Designing a minibinder against a bacterial AsnC family transcriptional regulator

Target sequence: MITAIVFVKADVARIPEVAQQIAALDGVSEVYSVTGTIDLIVMVRVRDTDAVAGVIADHLNKVPGVTETETHIAFRTFSSHDLDAAFSLGL

Starting binder: SSEEEEIEKAVEVLEKLAKEEFGEDAEIEIEKMDASDDGKTLIAVAKVKKGDKEYAMLLLKTPDGWEIIVTEPDDDNS

The predicted pose of the binder on its target:
Amino acid sequence: MITAIVFVKADVARIPEVAQQIAALDGVSEVYSVTGTIDLIVMVRVRDTDAVAGVIADHLNKVPGVTETETHIAFRTFSSHDLDAAFSLGL
Amino acid sequence: SSEEEEIEKAVEVLEKLAKEEFGEDAEIEIEKMDASDDGKTLIAVAKVKKGDKEYAMLLLKTPDGWEIIVTEPDDDNS
């Protein structure tokens, strides 16, 4: 299983609809609506990198209102348990 | 404690982890992003430049806990 994070810019008038359509896509586990330089953060969880490309190129990029995407492939994850144990961060 | 204190803590955590993961010479630039209006999710993004590559680190803080996801750009850009 591979996790990818996709940063999405969308037409501001259509963000709720864009978020709903992206959340319904196969391989998309979570969609966060955010403020800042991007509009949505999309979590993709699929078998391999070819499947990541499929979700994005064949489906996500074609959702009406999506204007830009930037894809990042996860290679390491730290949970709150891992961080408390390893770094003593006091969070 | 306010959202500003949580954001400042998120920044400190991201900076510490970026240095641990990529070394002290990595350039780190943090972009804070407000979560959805539900007030339950805090999101922060760190862009980390090391050599010719730019990495991203995402901090997610939810009611279930928090995690940091370290990513690299998809090099299969055509």

Every structure and binding outcome here is a computed prediction, not an experimental measurement.

1. What does S36M/L58F do to the starting binder, our first template? Strand residue S36 makes a backbone hydrogen bond with target S33, and L58 rests against target I5 and I41. Result: predicted affinity holds about level, and the template stays. M36 trades the hydrogen bond for contact with target Y32, while F58 keeps only target I5. Gains and losses may cancel.

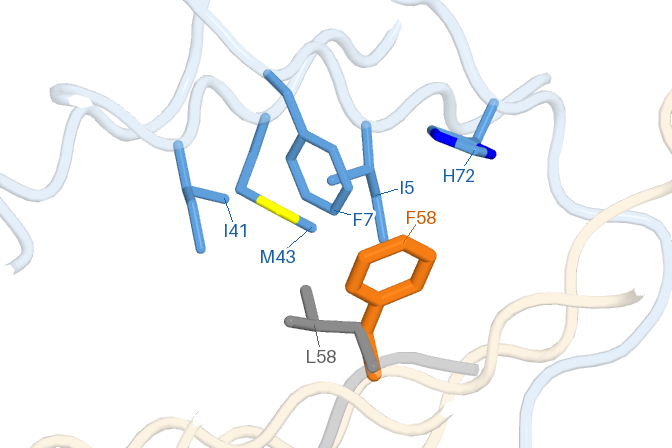
Binder swap L58F near target I5, F7 and I41, with the old side chain gray, the new one orange and target residues blue. Only one of the repeated predictions is pictured each time, with dashes for its possible hydrogen bonds; the text follows the consensus of the predictions, so the two can differ.

2. How does V45T/K47H fare? On one binder strand, V45 touches target F7 and K47 forms a salt bridge with target E70. Result: the pair underperforms in silico and is dropped. T45 only grazes the ring, and H47 finds no lasting partner. A more polar side chain beside F7 and the missing charge pair could both contribute.

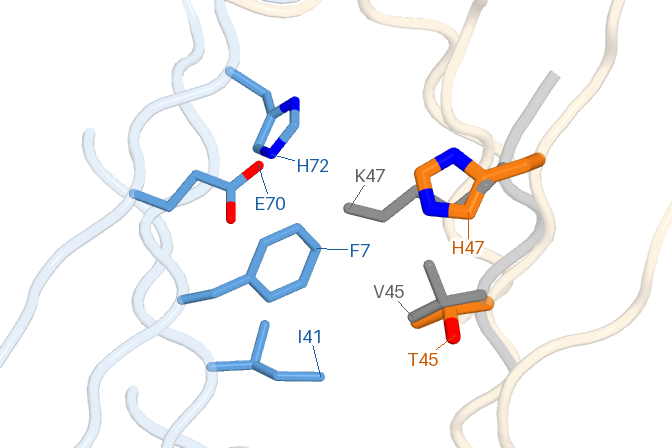
Binder swaps V45T/K47H near target F7 and E70.

3. What about S36M/T71A? S36 has its backbone bond to target S33, while binder T71, in the last strand, contacts target I5, H72, I73 and A74. Result: predicted affinity rises, and this becomes the template. M36 keeps the bond and lies along target S33, V34 and T35. A71 retains target H72 and I73, and binder E54 and P73 now engage H72 too. A smaller residue may let the strands settle together, though neither swap is tested alone.

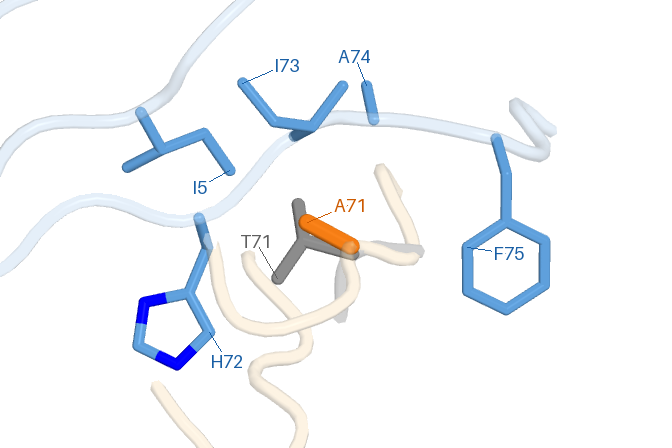
Binder swap T71A among target I5, H72, I73 and A74.

4. Does D37K/V70I change the picture? D37 brushes target S33. V70 pairs its backbone with target F75 and R76, and nestles against both and F78. Result: the calculation shows no clear preference, so the template stands. K37 has no stable contact, and I70 keeps the backbone bonds but stops packing against R76. Preserved strand pairing may explain the tie.

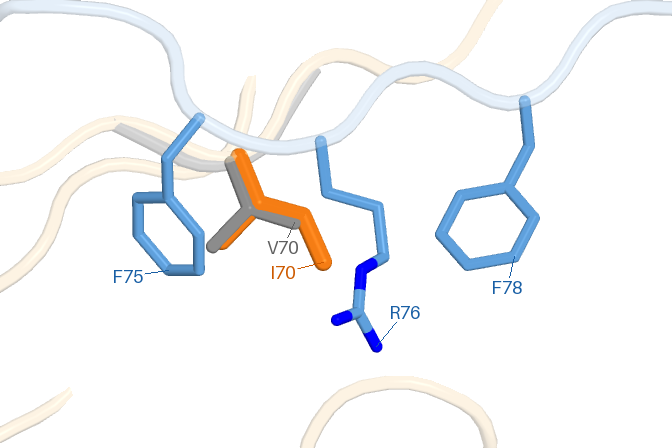
Binder swap V70I beside target F75, R76 and F78.

5. What happens with A35T/E72W? Strand residue A35 lightly touches target S33 and V34. Binder E72 bonds backbone to backbone with target I73 and leans on F75. Result: predicted affinity falls sharply, and the pair is discarded. The binder shifts, with W72 meeting target I5, F7 and H72 and losing the backbone bond. T35 still only skims target S33. The bulky ring may pull the strand out of alignment.

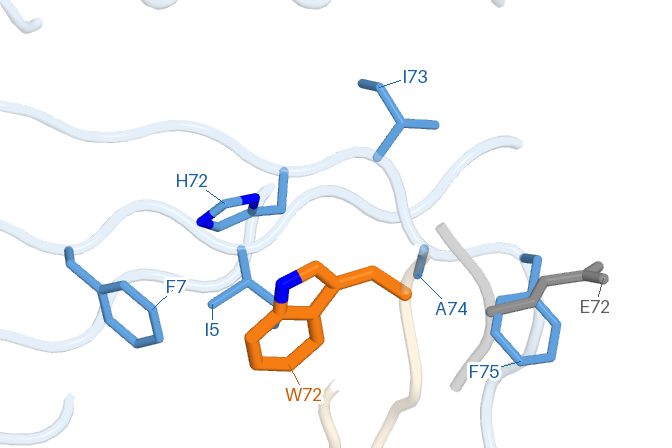
Binder swap E72W near target I5, F7, H72 and I73, with the old binder overlaid on the new pose.

6. How does D37K/W66Y compare? D37 makes glancing contact with target S33. W66, on the last strand, shares a backbone bond with target S80 and touches S80 and L91. Result: this design outperforms the template in silico and replaces it. Y66 keeps L91 and adds hydrogen bonding to S80, while K37 reaches target Y32. Binder L42 also meets target Y32 and I41, and K40 forms a salt bridge with target E30. D37K was part of a tie in round 4, which hints at Y66 or the combination without settling the credit.

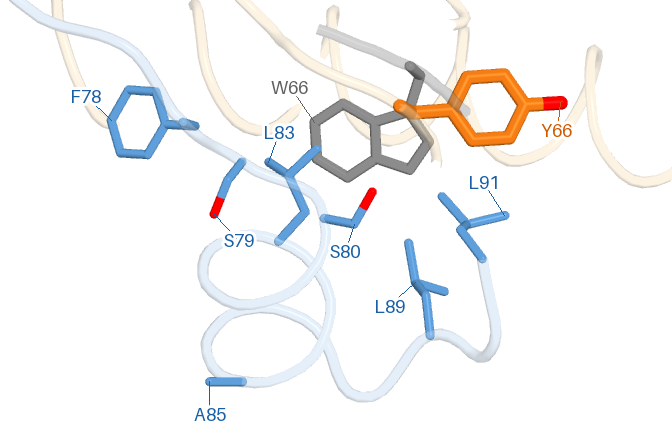
Binder swap W66Y near target S80, L83 and L91.

7. What comes of I68V/V70I? I68 pairs with the backbone of target F78 and contacts F78 and L83, while V70 sits against target F75, R76 and F78. Result: the calculation disfavors the pair, and the template is unchanged. The backbone bonds survive, but V68 loses L83 and I70 loses its packing on R76. Valine may be too short to span this hydrophobic patch.

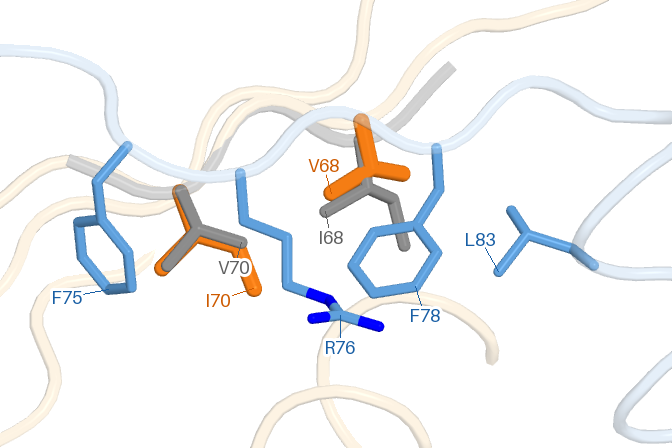
Binder swaps I68V/V70I beside target F75, R76, F78 and L83.

8. And D34W/V70I? Loop residue D34 has no persistent partner in this template, and V70 lies against target F75, R76 and F78. Result: a steep drop in predicted affinity rules the pair out. I70 keeps valine's contacts. W34 reaches target V34, I38 and I41 and bonds to the T35 backbone, but binder M33 loses target V34 and A35 loses target Y32. The tryptophan may be displacing its neighbors.

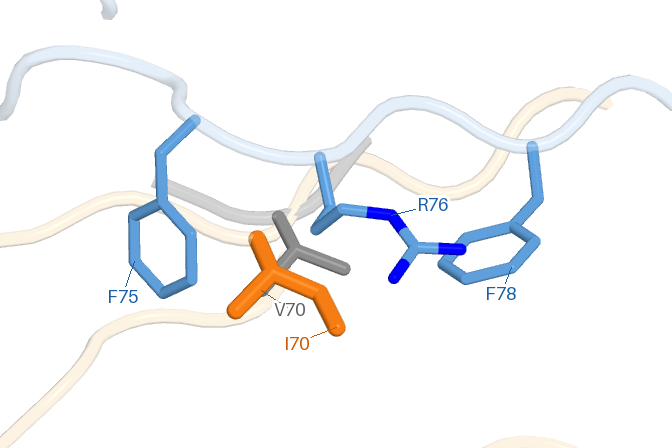
Binder swap V70I against target F75, R76 and F78.

9. What is the effect of E21Q/E72R? Helix residue E21 forms a salt bridge with target R76, and E72 contacts target I73 and F75. Result: predicted affinity falls, so neither swap is kept. Q21 hydrogen bonds to R76 and touches target F78, while R72 preserves the old contacts. Losing the charge pair is a plausible cost, as is the loss of the bridge from binder K40 to target E30.

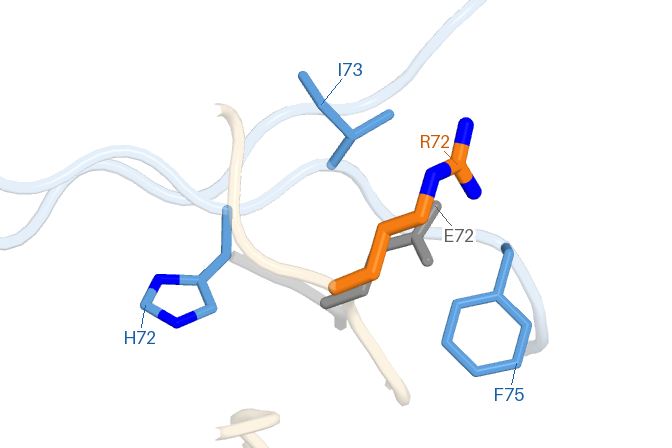
Binder swap E72R beside target H72, I73 and F75.

10. Where does E20L/L58F land? E20, in the helix, has no regular contact, and L58 touches target I5 and M43. Result: it underperforms the template in silico and is set aside. L20 finds target F87, and F58 meets target I5, F7 and I41. Meanwhile binder K47 loses target F7 and A71 loses target I73. Crowding is possible, but L58F was part of a tie in round 1, so the cause is uncertain.

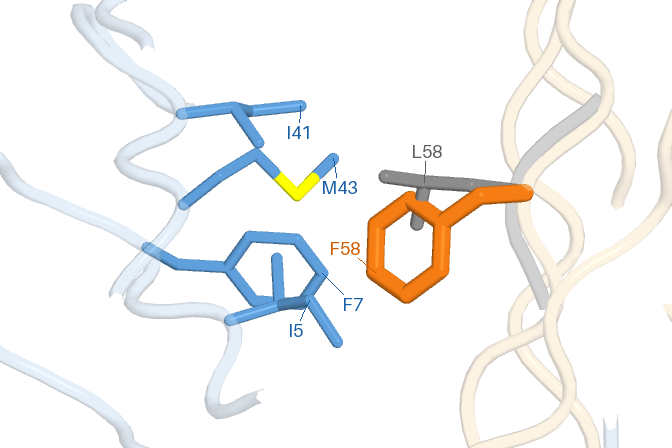
Binder swap L58F among target I5, F7, I41 and M43.

11. What does D34W/I68V give? D34 lacks a steady partner, while I68 spans target F78 and L83. Result: the pair is strongly disfavored by the calculation and goes no further. V68 again misses L83. W34 contacts target V34, T35 and I41, and binder M33 and A35 lose their partners as in round 8. Both tryptophan 34 designs fare far worse than the template, suggesting that this loop tolerates the large ring poorly.

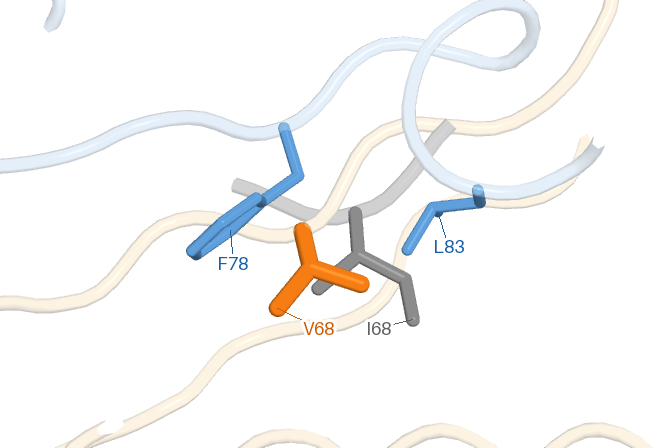
Binder swap I68V near target F78 and L83.

12. What about K37I/D74V? K37 rests on target Y32. Loop residue D74 makes a backbone bond with target T71 and touches T71 and I73. Result: predicted affinity is essentially unchanged, and the template remains. I37 keeps Y32 and adds target E30, while V74 keeps its contacts and adds target H72. Neither charge seems essential, perhaps because these positions work through packing and backbone bonding.

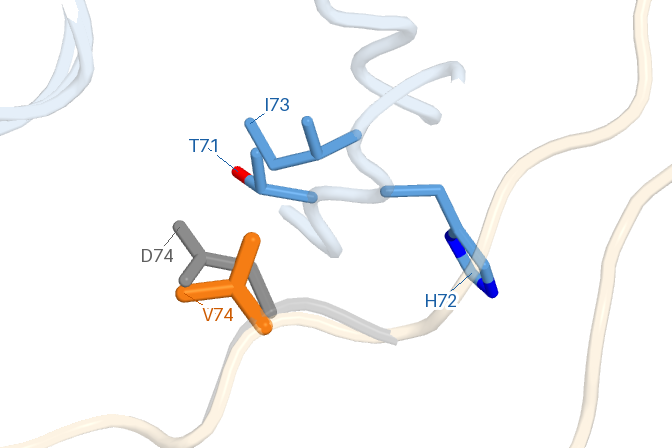
Binder swap D74V beside target T71, H72 and I73.

13. How does E21Y/E31A do? E21 holds the salt bridge to target R76, and strand residue E31 just grazes target T35 and G36. Result: predicted affinity declines, and both swaps are left behind. Y21 spreads over target F75, R76 and F78, while A31 has no stable contact. As in round 9, extra packing may not repay the lost charge pair.

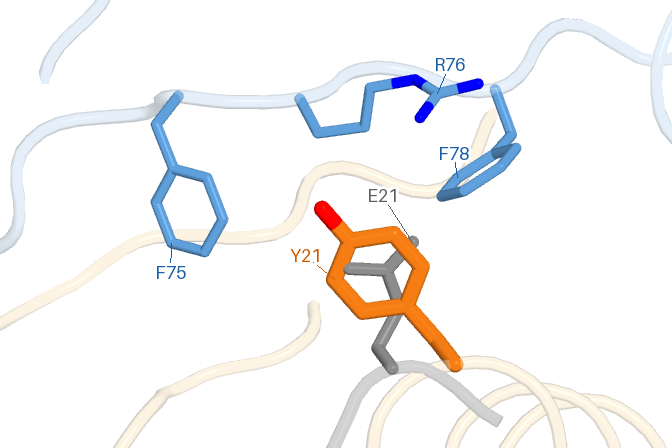
Binder swap E21Y near target F75, R76 and F78.

14. What follows from E20D/A71K? E20 has no steady contact, while A71 sits against target H72, I73 and A74. Result: the design underperforms by a wide margin in silico and is dropped. No reliable binding pose emerges, so there are no new contacts to read. A long, charged lysine probably fits poorly where alanine sat, though aspartate could also unsettle the helix.

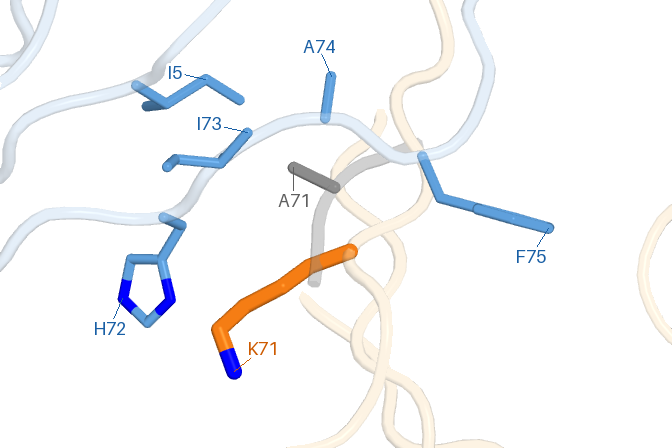
Binder swap A71K with target I5, H72, I73 and A74.

15. How does K47I/E72L turn out? K47 now lies against target F7, and E72 contacts target I73 and F75. Result: predicted affinity plunges, leaving the template in place. L72 keeps glutamate's contacts, but I47 loses F7, and binder A35 and K37 lose target Y32. Isoleucine may lack lysine's reach, although the contacts do not fully explain so large a drop.

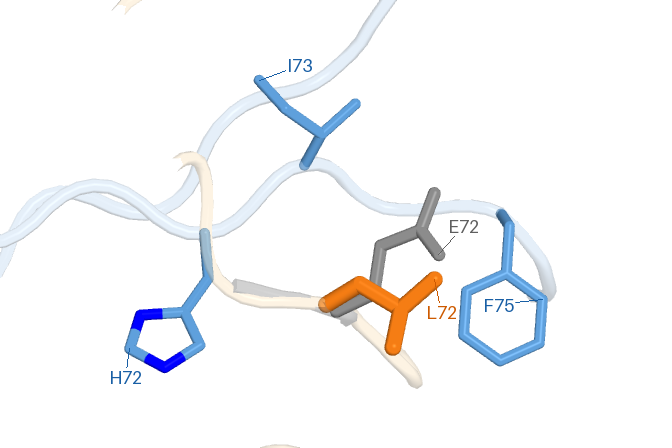
Binder swap E72L beside target H72, I73 and F75.

16. What does E21M/I68E do? E21 pairs with the charge of target R76, and I68 covers target F78 and L83. Result: the calculation heavily disfavors the pair, and it is not kept. M21 touches R76 and F78 without a salt bridge. E68 retains F78 and its backbone bond but loses L83. Removing a charge pair while putting a carboxylate against a greasy patch could be costly on both sides.

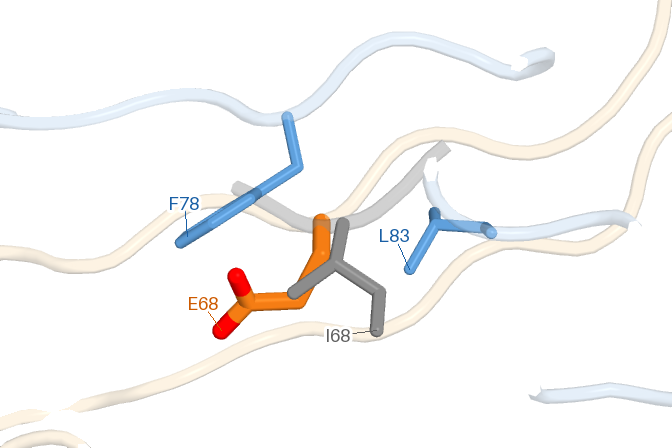
Binder swap I68E near target F78 and L83.

The best design is the round 6 template, carrying S36M/D37K/W66Y/T71A. It far outperforms the starting binder in silico, and its interface is predicted with confidence.

Final binder: SSEEEEIEKAVEVLEKLAKEEFGEDAEIEIEKMDAMKDGKTLIAVAKVKKGDKEYAMLLLKTPDGYEIIVAEPDDDNS

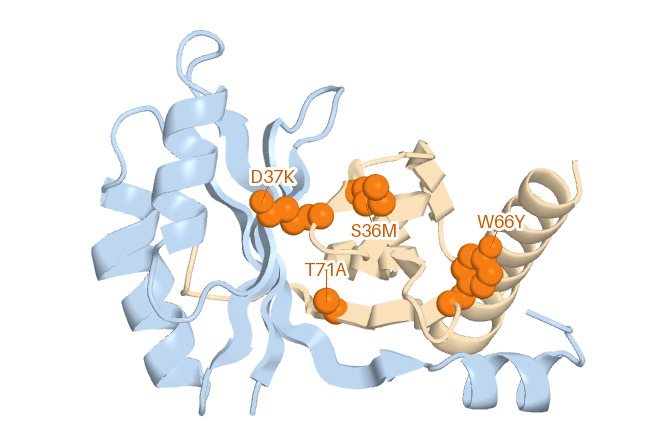
The final complex, with the target pale blue, the binder pale orange and side chains that differ from the start as orange spheres.

So what does this target want? The predictions favor a partner strand, with binder positions 66, 68, 70, 72 and 74 making backbone bonds along target T71 to S80. They favor tyrosine at 66, isoleucine at 68 to reach target F78 and L83, valine at 70, small alanine at 71 and glutamate at 72, though the contacts leave that last preference largely unexplained.

Around that strand, the favored design pairs binder E21 with target R76 and binder K40 with target E30. Binder V45 and K47 cover target F7, and L58 meets target I5. Binder A35, K37, L42 and L60 gather around target Y32, while helix residues V13 and L17 rest on target F87 and F78. Positions 37 and 74 appear to accept hydrophobic replacements.

The calculation disfavors designs with tryptophan at binder position 34, a neutral residue at 21, a shorter or charged residue at 68, lysine at 71, or any replacement tried at 47 or 72. Because the swaps come in pairs, each of these preferences is an inference. Across the rounds, adding a contact does little for predicted affinity when existing ones give way.